The target is a SnoaL-like protein from Thermosporothrix.

Target sequence: MINVICAEDCGNAPKKQQLKDYTIACANNNFSSAAAFVTDTIVWDIVGQERFEGINRYTQALERLKEENITELHIENIITHGNTGAINGTKKLGNGTTIAFCDVFIFTSTRRNSSIKAISSYRIPLCS

Starting nanobody, numbered sequentially along the chain: QVQLVESGGGLVQAGGSLRLSCVVSGSISSSGVSGWYRQAPGKQRELVAAITSNGRTRYVDSVKGRFTISKDNAKKTVYLQMNSLKPEDTADYFCNLADFSLYYSNVWGQGTQVTVSS

Computed backbone of the complex, before any changes:
């Protein structure tokens, strides 16, 4: 069970709710649910590491790169404007490691029912 | 407590159609992903279709163009319309709700059997 910590106004807009839902799905390794938020042509760029194009490579990458034993997900900020969004926070693992993250998202449109077409991910392990 | 009750399974000949329903009872947030999964004997459970709270859908390749997931928020019901059924679609079908409120939950129904005869 992952303890999710988020401010009271976390996800108080449709696109913010999408980013929160996506992030929680990924943290719980529910990749079938995570994939429901993205397009078939999704581009996932793990900055400084690796880039994946298309839903099949994206899904394979999620499984290969999944984080095990997350005990806490702290969502600090969710910011949306137009077809762009960002979410940052930290993840605590069972072994005491903390990973800071920031994901930047591009949606297909500004509409509330749009899909995510691109994600740029930043990960920084923190000293424990 | 959230509960999911599936219905609409049964025996149908190849080429036929079925519509599965999943009624959600109890307290539920407006966020999350609903889905249908299936498990054939001796096989692992696989995603069939998913629908997000904002209506975005995703299908496994083997059912694209034949199956349609939808939901009716007023009735708290998730549907799977299955057309052009094939014997390989024979499986137990399970409704799933992943609720992404502050206390993540992942709830399963007990399943409904679909059998497609040749």
């Amino acid at each position: 069970m992952i303890n999710v910590i988020c401010a009271e106004d976390c996800g108080n807009a449709p696109k913010k709710q999408q980013l929160k839902d996506y992030t929680i799905a990924c943290a719980n390794n529910n990749f079938s649910s995570a994939a429901a938020f993205v397009t078939d042509t999704i581009v996932w760029d793990i900055v400084g590491q690796e880039r994946f194009e298309g839903i099949n490579r994206y899904t394979q990458a999620l499984e290969r790169l999944k984080e095990e034993n997350i005990t806490e997900l702290h969502i600090e900020n969710i910011i949306t404007h137009g077809n762009t969004g960002a979410i940052n926070g930290t993840k605590k693992l069972g072994n005491g490691t903390t990973i800071a993250f920031c994901d930047v998202f591009i949606f297909t449109s500004t509409r509330r029912n749009s899909s995510i077409k691109a994600i740029s991910s930043y990960r920084i392990p923190l000293c424990s | 407590q959230v509960q999911l009750v599936e219905s609409g399974g049964g025996l149908v000949q190849a080429g036929g159609s079925l519509r599965l329903s999943c009624v959600v009872s109890g307290s539920i947030s407006s966020s999350g992903v609903s889905g249908w999964y299936r498990q054939a004997p001796g096989k692992q459970r696989e995603l069939v279709a998913a629908i997000t709270s904002n209506g975005r859908t995703r299908y496994v390749d083997s059912v694209k163009g034949r199956f349609t997931i939808s939901k009716d928020n007023a009735k708290k019901t998730v549907y799977l319309q299955m057309n052009s059924l094939k014997p390989e679609d024979t499986a137990d079908y399970f409704c799933n709700l992943a609720d992404f409120s502050l206390y993540y939950s992942n709830v399963w129904g007990q399943g409904t059997q679909v059998t497609v005869s040749s």

All structures and binding effects described here are computed, and none has been measured.

The first round makes the substitution Asn54Phe in the binder's CDR2. Asn54 hydrogen-bonds to the backbone of target Arg112 and rests against Asn113. Carrying Asn54Phe, the predicted complex appears far more stable than the starting one, and this design becomes the current lead.

The ring gives up the hydrogen bond but keeps the Asn113 contact and reaches the target's helical Pro14, Gln17 and Gln18. Binder Ser30 also gains a backbone hydrogen bond to Gln17. Covering proline and the carbon stems of glutamines with a nonpolar side chain is probably worth more than the lost polar contact.

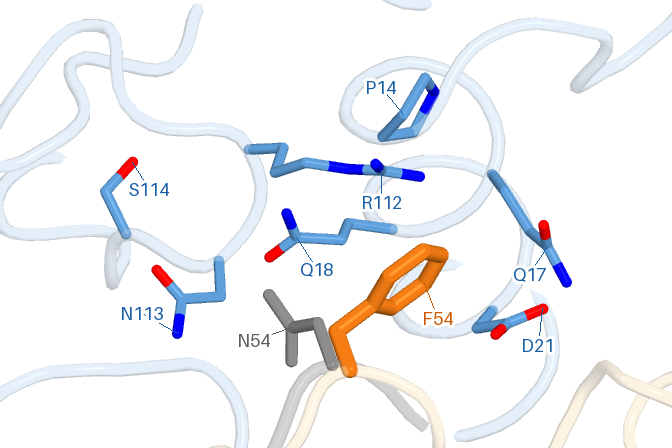
Asn54Phe near target Pro14, Gln17, Gln18, Arg112 and Asn113, with the old side chain gray, the new one orange and target residues blue. In every panel, a dashed line is a polar contact in that particular model; the text follows the consensus of the predictions, so the two can differ.

Next, Phe54Gly removes the side chain lying across target Pro14, Gln17, Gln18 and Asn113. Evaluated for its predicted effect on binding, the substitution is unfavorable. Glycine only grazes Asn113, and binder Ser30 loses its bond to Gln17. The patch is left uncovered, which suggests that the ring's own packing matters, beyond simply being rid of asparagine. Phe54 stays.

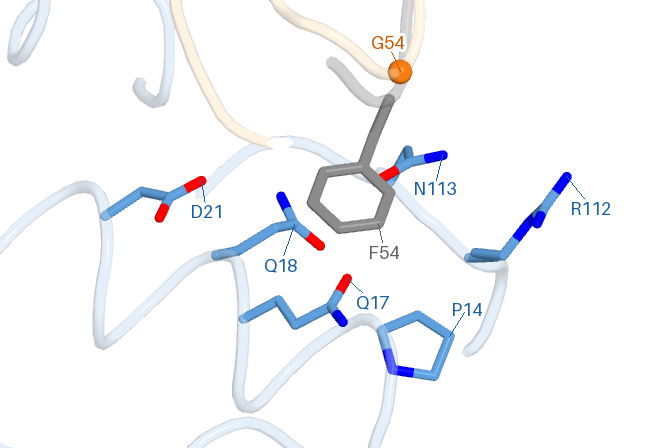
Phe54Gly with target Pro14, Gln17, Gln18 and Asn113.

Phe100Tyr adds a hydroxyl to a CDR3 ring that sits against target Asp21, Ile24, Ala25 and Ser33. It is predicted to make the nanobody a much looser binder than the current lead, and is discarded. The variant cannot be placed on the target with confidence, so there are no new contacts to interpret. The site may be too snug for an extra atom, or offer a buried hydroxyl no partner.

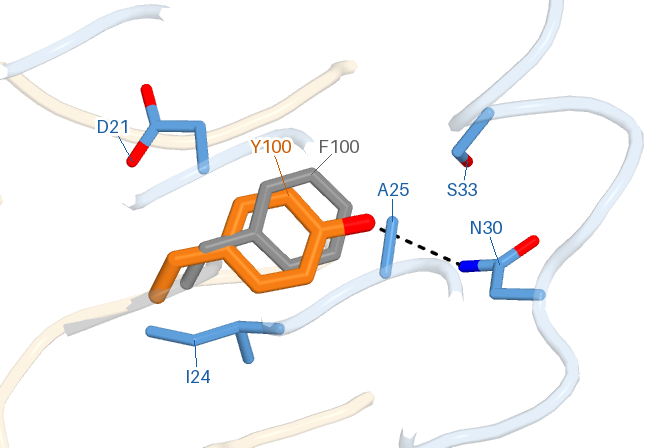
Phe100Tyr with target Asp21, Ile24, Ala25 and Ser33.

Leu102Val shortens a CDR3 side chain that leans on Val4, in a target strand. The variant's modelled binding is on par with that of the current lead. Valine only brushes target Val4, and since the reduced contact costs nothing evident, it is probably peripheral. The lead retains Leu102.

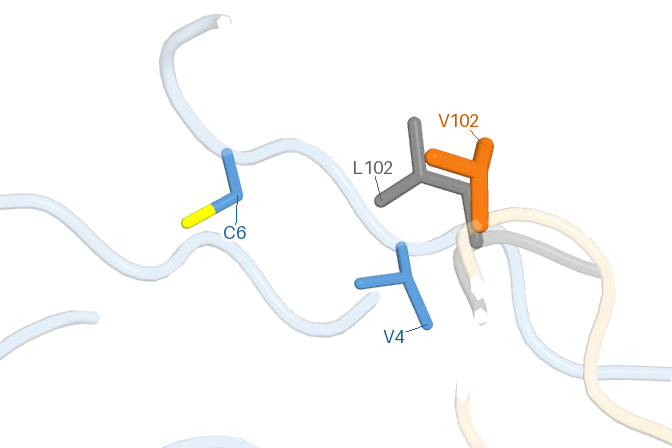
Leu102Val with target Val4 and Cys6.

Phe100Asn puts a small amide in place of the ring that meets target Asp21, Ile24, Ala25 and Ser33. It leaves the binder's predicted hold much looser than that of the current lead, and is dropped. Again, no reliable binding arrangement emerges. Asparagine is poorly suited to covering isoleucine and alanine, so together with tyrosine it points to a site that needs both the right size and a nonpolar surface.

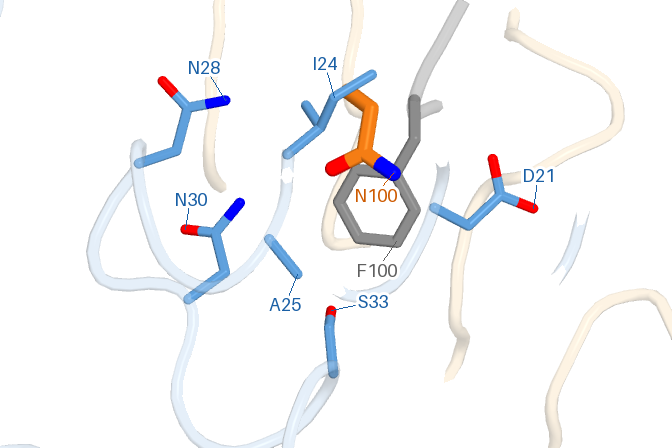
Phe100Asn with target Asp21, Ile24, Ala25, Asn30 and Ser33.

Tyr104Glu changes a CDR3 residue that lies against target Asn28 and hydrogen-bonds to Asn30. With this substitution, the computed complex appears much less stable than the current lead, so Tyr104 remains.

Glutamate makes no lasting contact with the target. Binder Tyr103 now touches target Asn3 and binder Asn106 bonds to Asn30, while binder Ser30 loses its bond to Gln17. The new contacts apparently cannot replace a residue that supplies a flat packing face and a well-placed hydroxyl together.

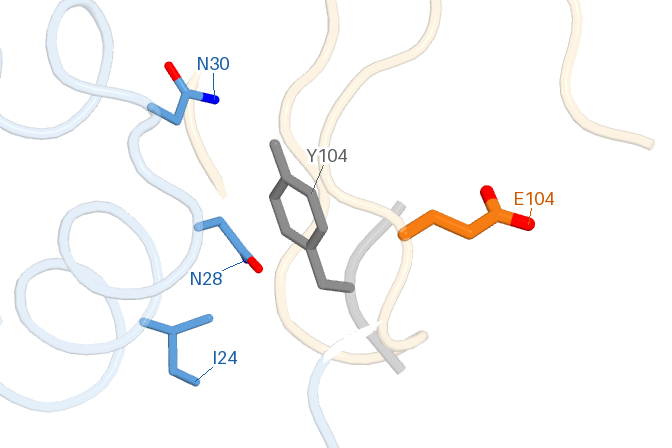
Tyr104Glu with target Ile24, Asn28 and Asn30.

The following round tries Tyr103Lys, at a CDR3 position with no persistent target contact. The predicted effect on binding is favorable, and the variant becomes the current lead. Lysine makes no persistent contact either, although binder Ser31 gains a hydrogen bond to target Gln17. The contacts do not really explain the gain. Lysine may suit an exposed position better, or alter how the loop sits.

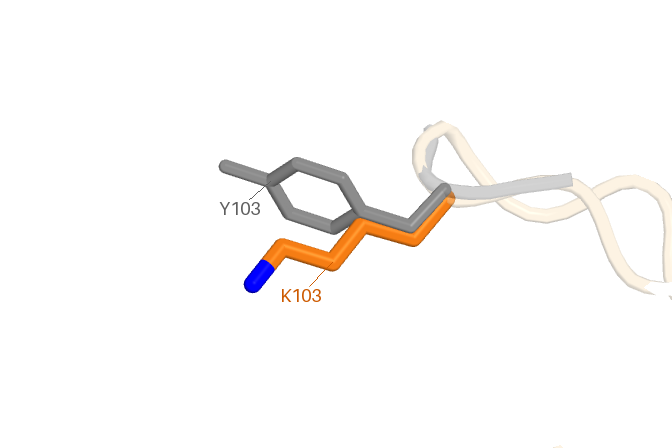
Tyr103Lys, with no target residue near enough to be drawn.

Ser101Ala removes a hydroxyl from a CDR3 residue that only skims target Lys20 and Ile24. The substitution is expected to make the nanobody a much looser binder than the current lead, and is not kept.

Alanine has no consistent target contact, and the losses spread. Target Lys20 loses its hydrogen bonds to binder Ser31 and the Phe100 backbone, and Phe100 no longer meets target Ser33. Ser101 may therefore help hold the loop in shape. A residue's own contacts can be a poor guide to its importance.

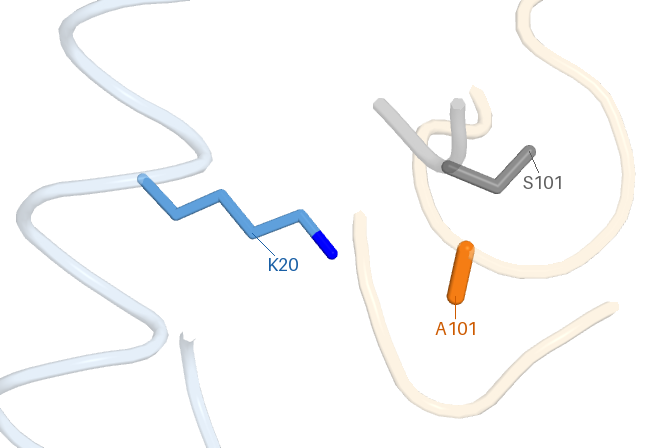
Ser101Ala with target Lys20.

Phe54Leu puts a branched aliphatic side chain where the ring, in the current lead, touches target Pro14, Gln17, Gln18, Arg112 and Asn113. This variant's predicted binding is about level with the lead's.

Leucine still covers Gln18, Arg112 and Asn113, though not Pro14 or Gln17. Target Gln17 trades its hydrogen bond with binder Ser31 for one with Ser53. The position seems to need nonpolar bulk more than an aromatic ring as such. With nothing gained, Phe54 stays.

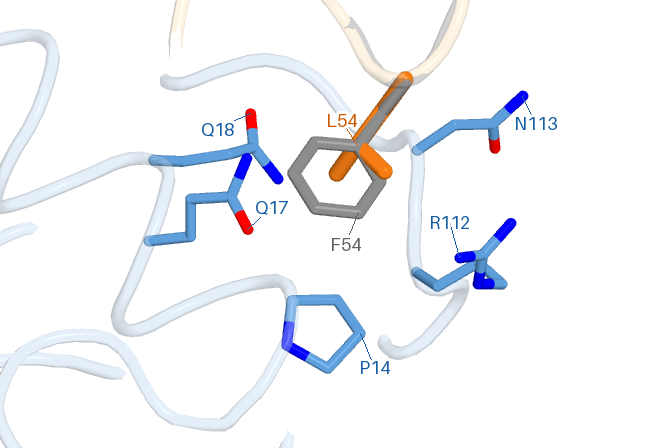
Phe54Leu with target Pro14, Gln17, Gln18, Arg112 and Asn113.

In CDR1, Ser31Tyr enlarges a residue that hydrogen-bonds to target Gln17, Lys20 and Asp21. It leaves the modelled hold on the target looser than that of the current lead, and is set aside.

Tyrosine lies against Gln17 but makes none of serine's bonds. The backbone hydrogen bonds from binder Ser30 to Gln17 and from Phe100 to Lys20 also disappear. A short hydroxyl side chain probably fits among these polar groups, whereas a ring displaces the network.

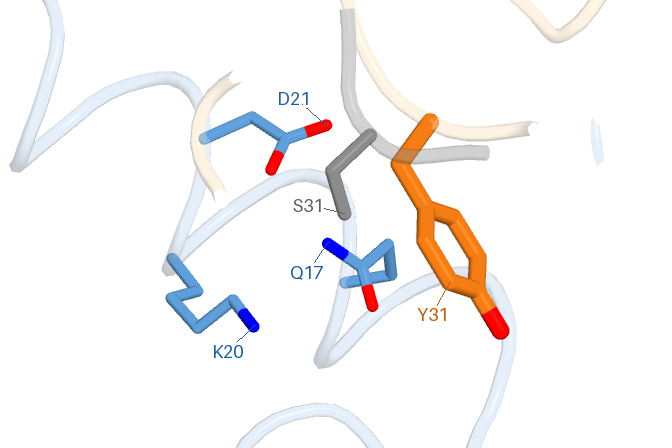
Ser31Tyr with target Gln17, Lys20 and Asp21.

Ala98Glu lengthens and charges a CDR3 residue that is in faint contact with target Asn30 and Ser33. Carrying Ala98Glu, the predicted complex appears less stable than the current lead, which keeps its alanine.

Glutamate hydrogen-bonds to both residues and presses against Asn30. Meanwhile, binder Phe100 exchanges its contact with target Ser33 for one with Phe37, and binder Ser31 loses its bond to Gln17. The new bonds probably fail to repay the cost of taking a charge out of water and disturbing Phe100.

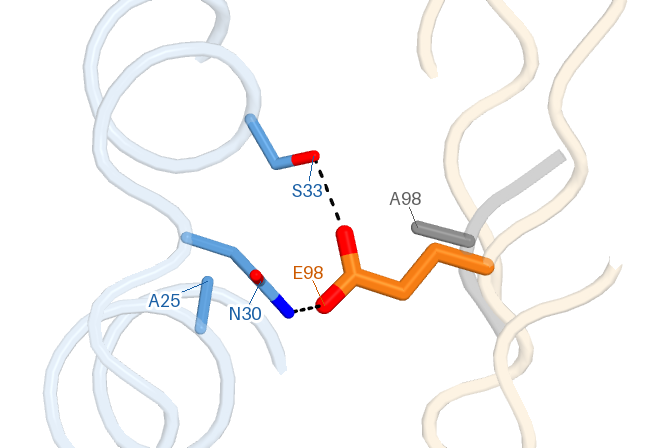
Ala98Glu with target Ala25, Asn30 and Ser33.

Gly32Ser adds a side chain to a CDR1 residue that only lightly touches target Asp21. When its effect on binding is computed, the call is favorable, and the variant takes over as the current lead.

The new serine has no stable target contact. Binder Phe100 gains contact with target Asn30, while binder Ser31 loses its bond to Gln17. These changes offer no clear explanation, though replacing a flexible glycine may steady the loop.

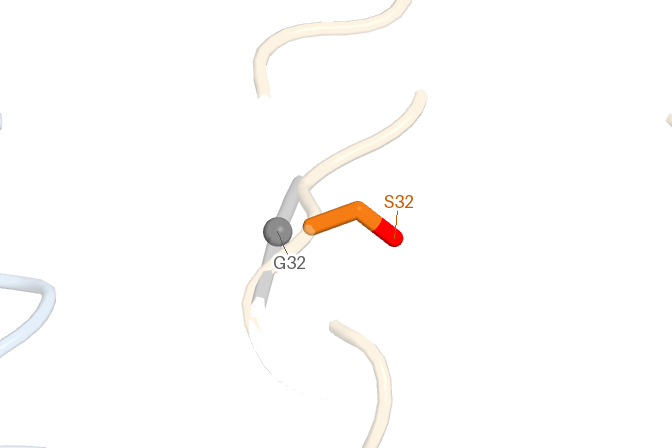
Gly32Ser, with no target residue within drawing range.

Phe100Thr substitutes a short, branched side chain for the ring. Binder Phe100 now contacts target Asp21, Ile24, Ala25, Asn30 and Ser33, and its backbone bonds to Lys20. The substitution is predicted to give a far looser binder than the current lead, and is rejected. No dependable placement on the target is found. Threonine presumably cannot fill the space, and the results with tyrosine, asparagine and threonine all suggest that phenylalanine anchors the interface.

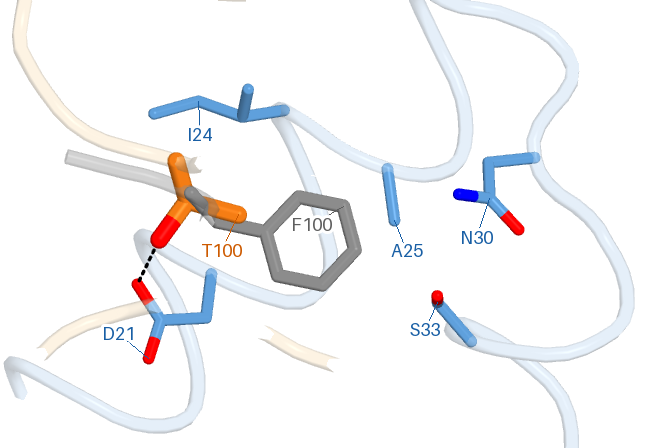
Phe100Thr with target Asp21, Ile24, Ala25, Asn30 and Ser33.

Tyr104Trp offers a larger ring in place of the tyrosine that rests on target Asn28 and bonds to Asn30. The variant's computed binding is much weaker than that of the current lead, so tyrosine is retained.

Tryptophan touches target Met1, Ile2, Ile24 and Asn28 and hydrogen-bonds to the Ile2 backbone, but the Asn30 bond is gone. Binder Arg56 gains packing against target Ser115, while Phe54 loses contact with Gln17. Both glutamate and tryptophan forfeit this position's bond to Asn30, so tyrosine's particular geometry seems to matter more than a broader footprint.

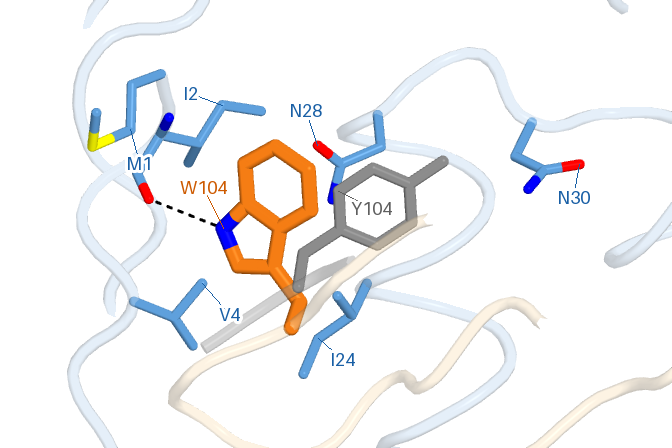
Tyr104Trp with target Met1, Ile2, Ile24, Asn28 and Asn30.

Phe54His places a smaller, polar ring at the position covering target Pro14, Gln17, Gln18 and Asn113. It leaves the predicted hold looser than that of the current lead, and is not adopted.

Histidine touches and hydrogen-bonds to Asn113 but leaves the helical residues uncovered. Target Gln17 gains a bond to binder Ser31 and loses the one to the Ser30 backbone. Like the original asparagine, histidine engages only the target's loop, supporting the inference that nonpolar bulk is what serves here.

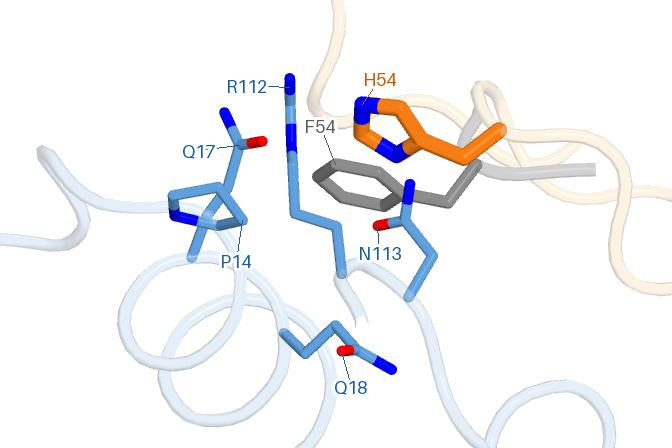
Phe54His with target Pro14, Gln17, Gln18 and Asn113.

Arg56Gln shortens and neutralizes a CDR2 side chain that lies against target Asn113 and hydrogen-bonds to Ser115. With Arg56Gln, the modelled complex appears more stable than the current lead, and the substitution is carried forward.

Glutamine keeps the Asn113 contact and trades the Ser115 bond for bonds to target Gln18 and the Ser114 backbone, while binder Phe54 loses contact with Asn113. An amide can both donate and accept hydrogen bonds, which probably helps it bridge the target's helix and loop.

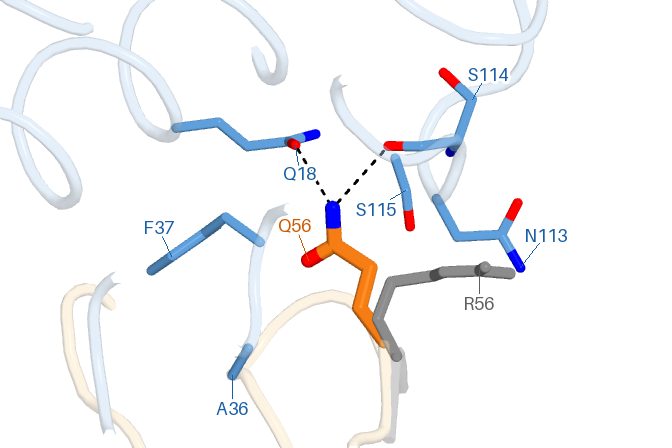
Arg56Gln with target Gln18, Asn113, Ser114 and Ser115.

The best design overall combines Gly32Ser, Asn54Phe, Arg56Gln and Tyr103Lys. It is predicted to bind far better than the starting nanobody, with a confidently modelled interface.

Final sequence: QVQLVESGGGLVQAGGSLRLSCVVSGSISSSSVSGWYRQAPGKQRELVAAITSFGQTRYVDSVKGRFTISKDNAKKTVYLQMNSLKPEDTADYFCNLADFSLKYSNVWGQGTQVTVSS

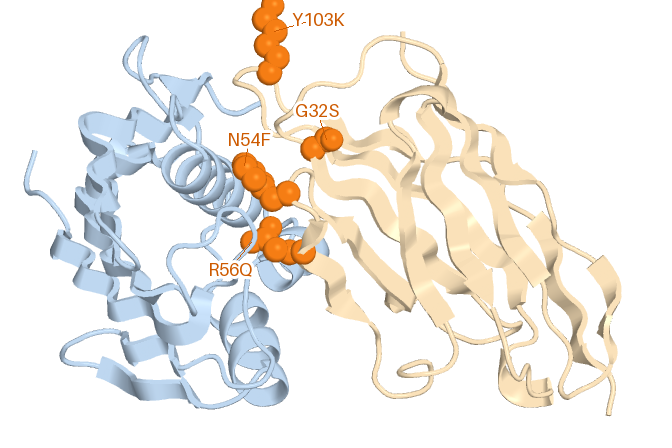
The whole final complex, with the target pale blue, the binder pale orange and the side chains that differ from the start as orange spheres.

Against this target, the predictions favor phenylalanine at binder position 100, over the target's helical surface around Ile24 and Ala25, and tyrosine at 104, against target Asn28 and Asn30. Position 54 calls for a bulky nonpolar residue, phenylalanine or leucine, near target Gln18. Around these, they favor serine at 31 to bond with target Lys20 and Asp21, and glutamine at 56 to link Gln18 with the Ser114 backbone. Serine at 32 and 101 and lysine at 103 are also preferred, probably for indirect reasons, while 102 accepts leucine or valine.

Other parts of the modelled interface were never varied, so their preferences are untested. Binder Val33 and Thr52 meet target Phe37, framework Tyr37 and Leu47 meet target Ser32, and binder Arg58 and Lys64 form salt bridges with target Asp40.

The predictions disfavor glycine or polar residues at binder position 54, a bulky ring at 31, glutamate at 98, and every replacement tried at 100, 101 and 104. Extra hydrogen bonds or wider contact are no guarantee of a predicted gain when they disturb the residues that already fit.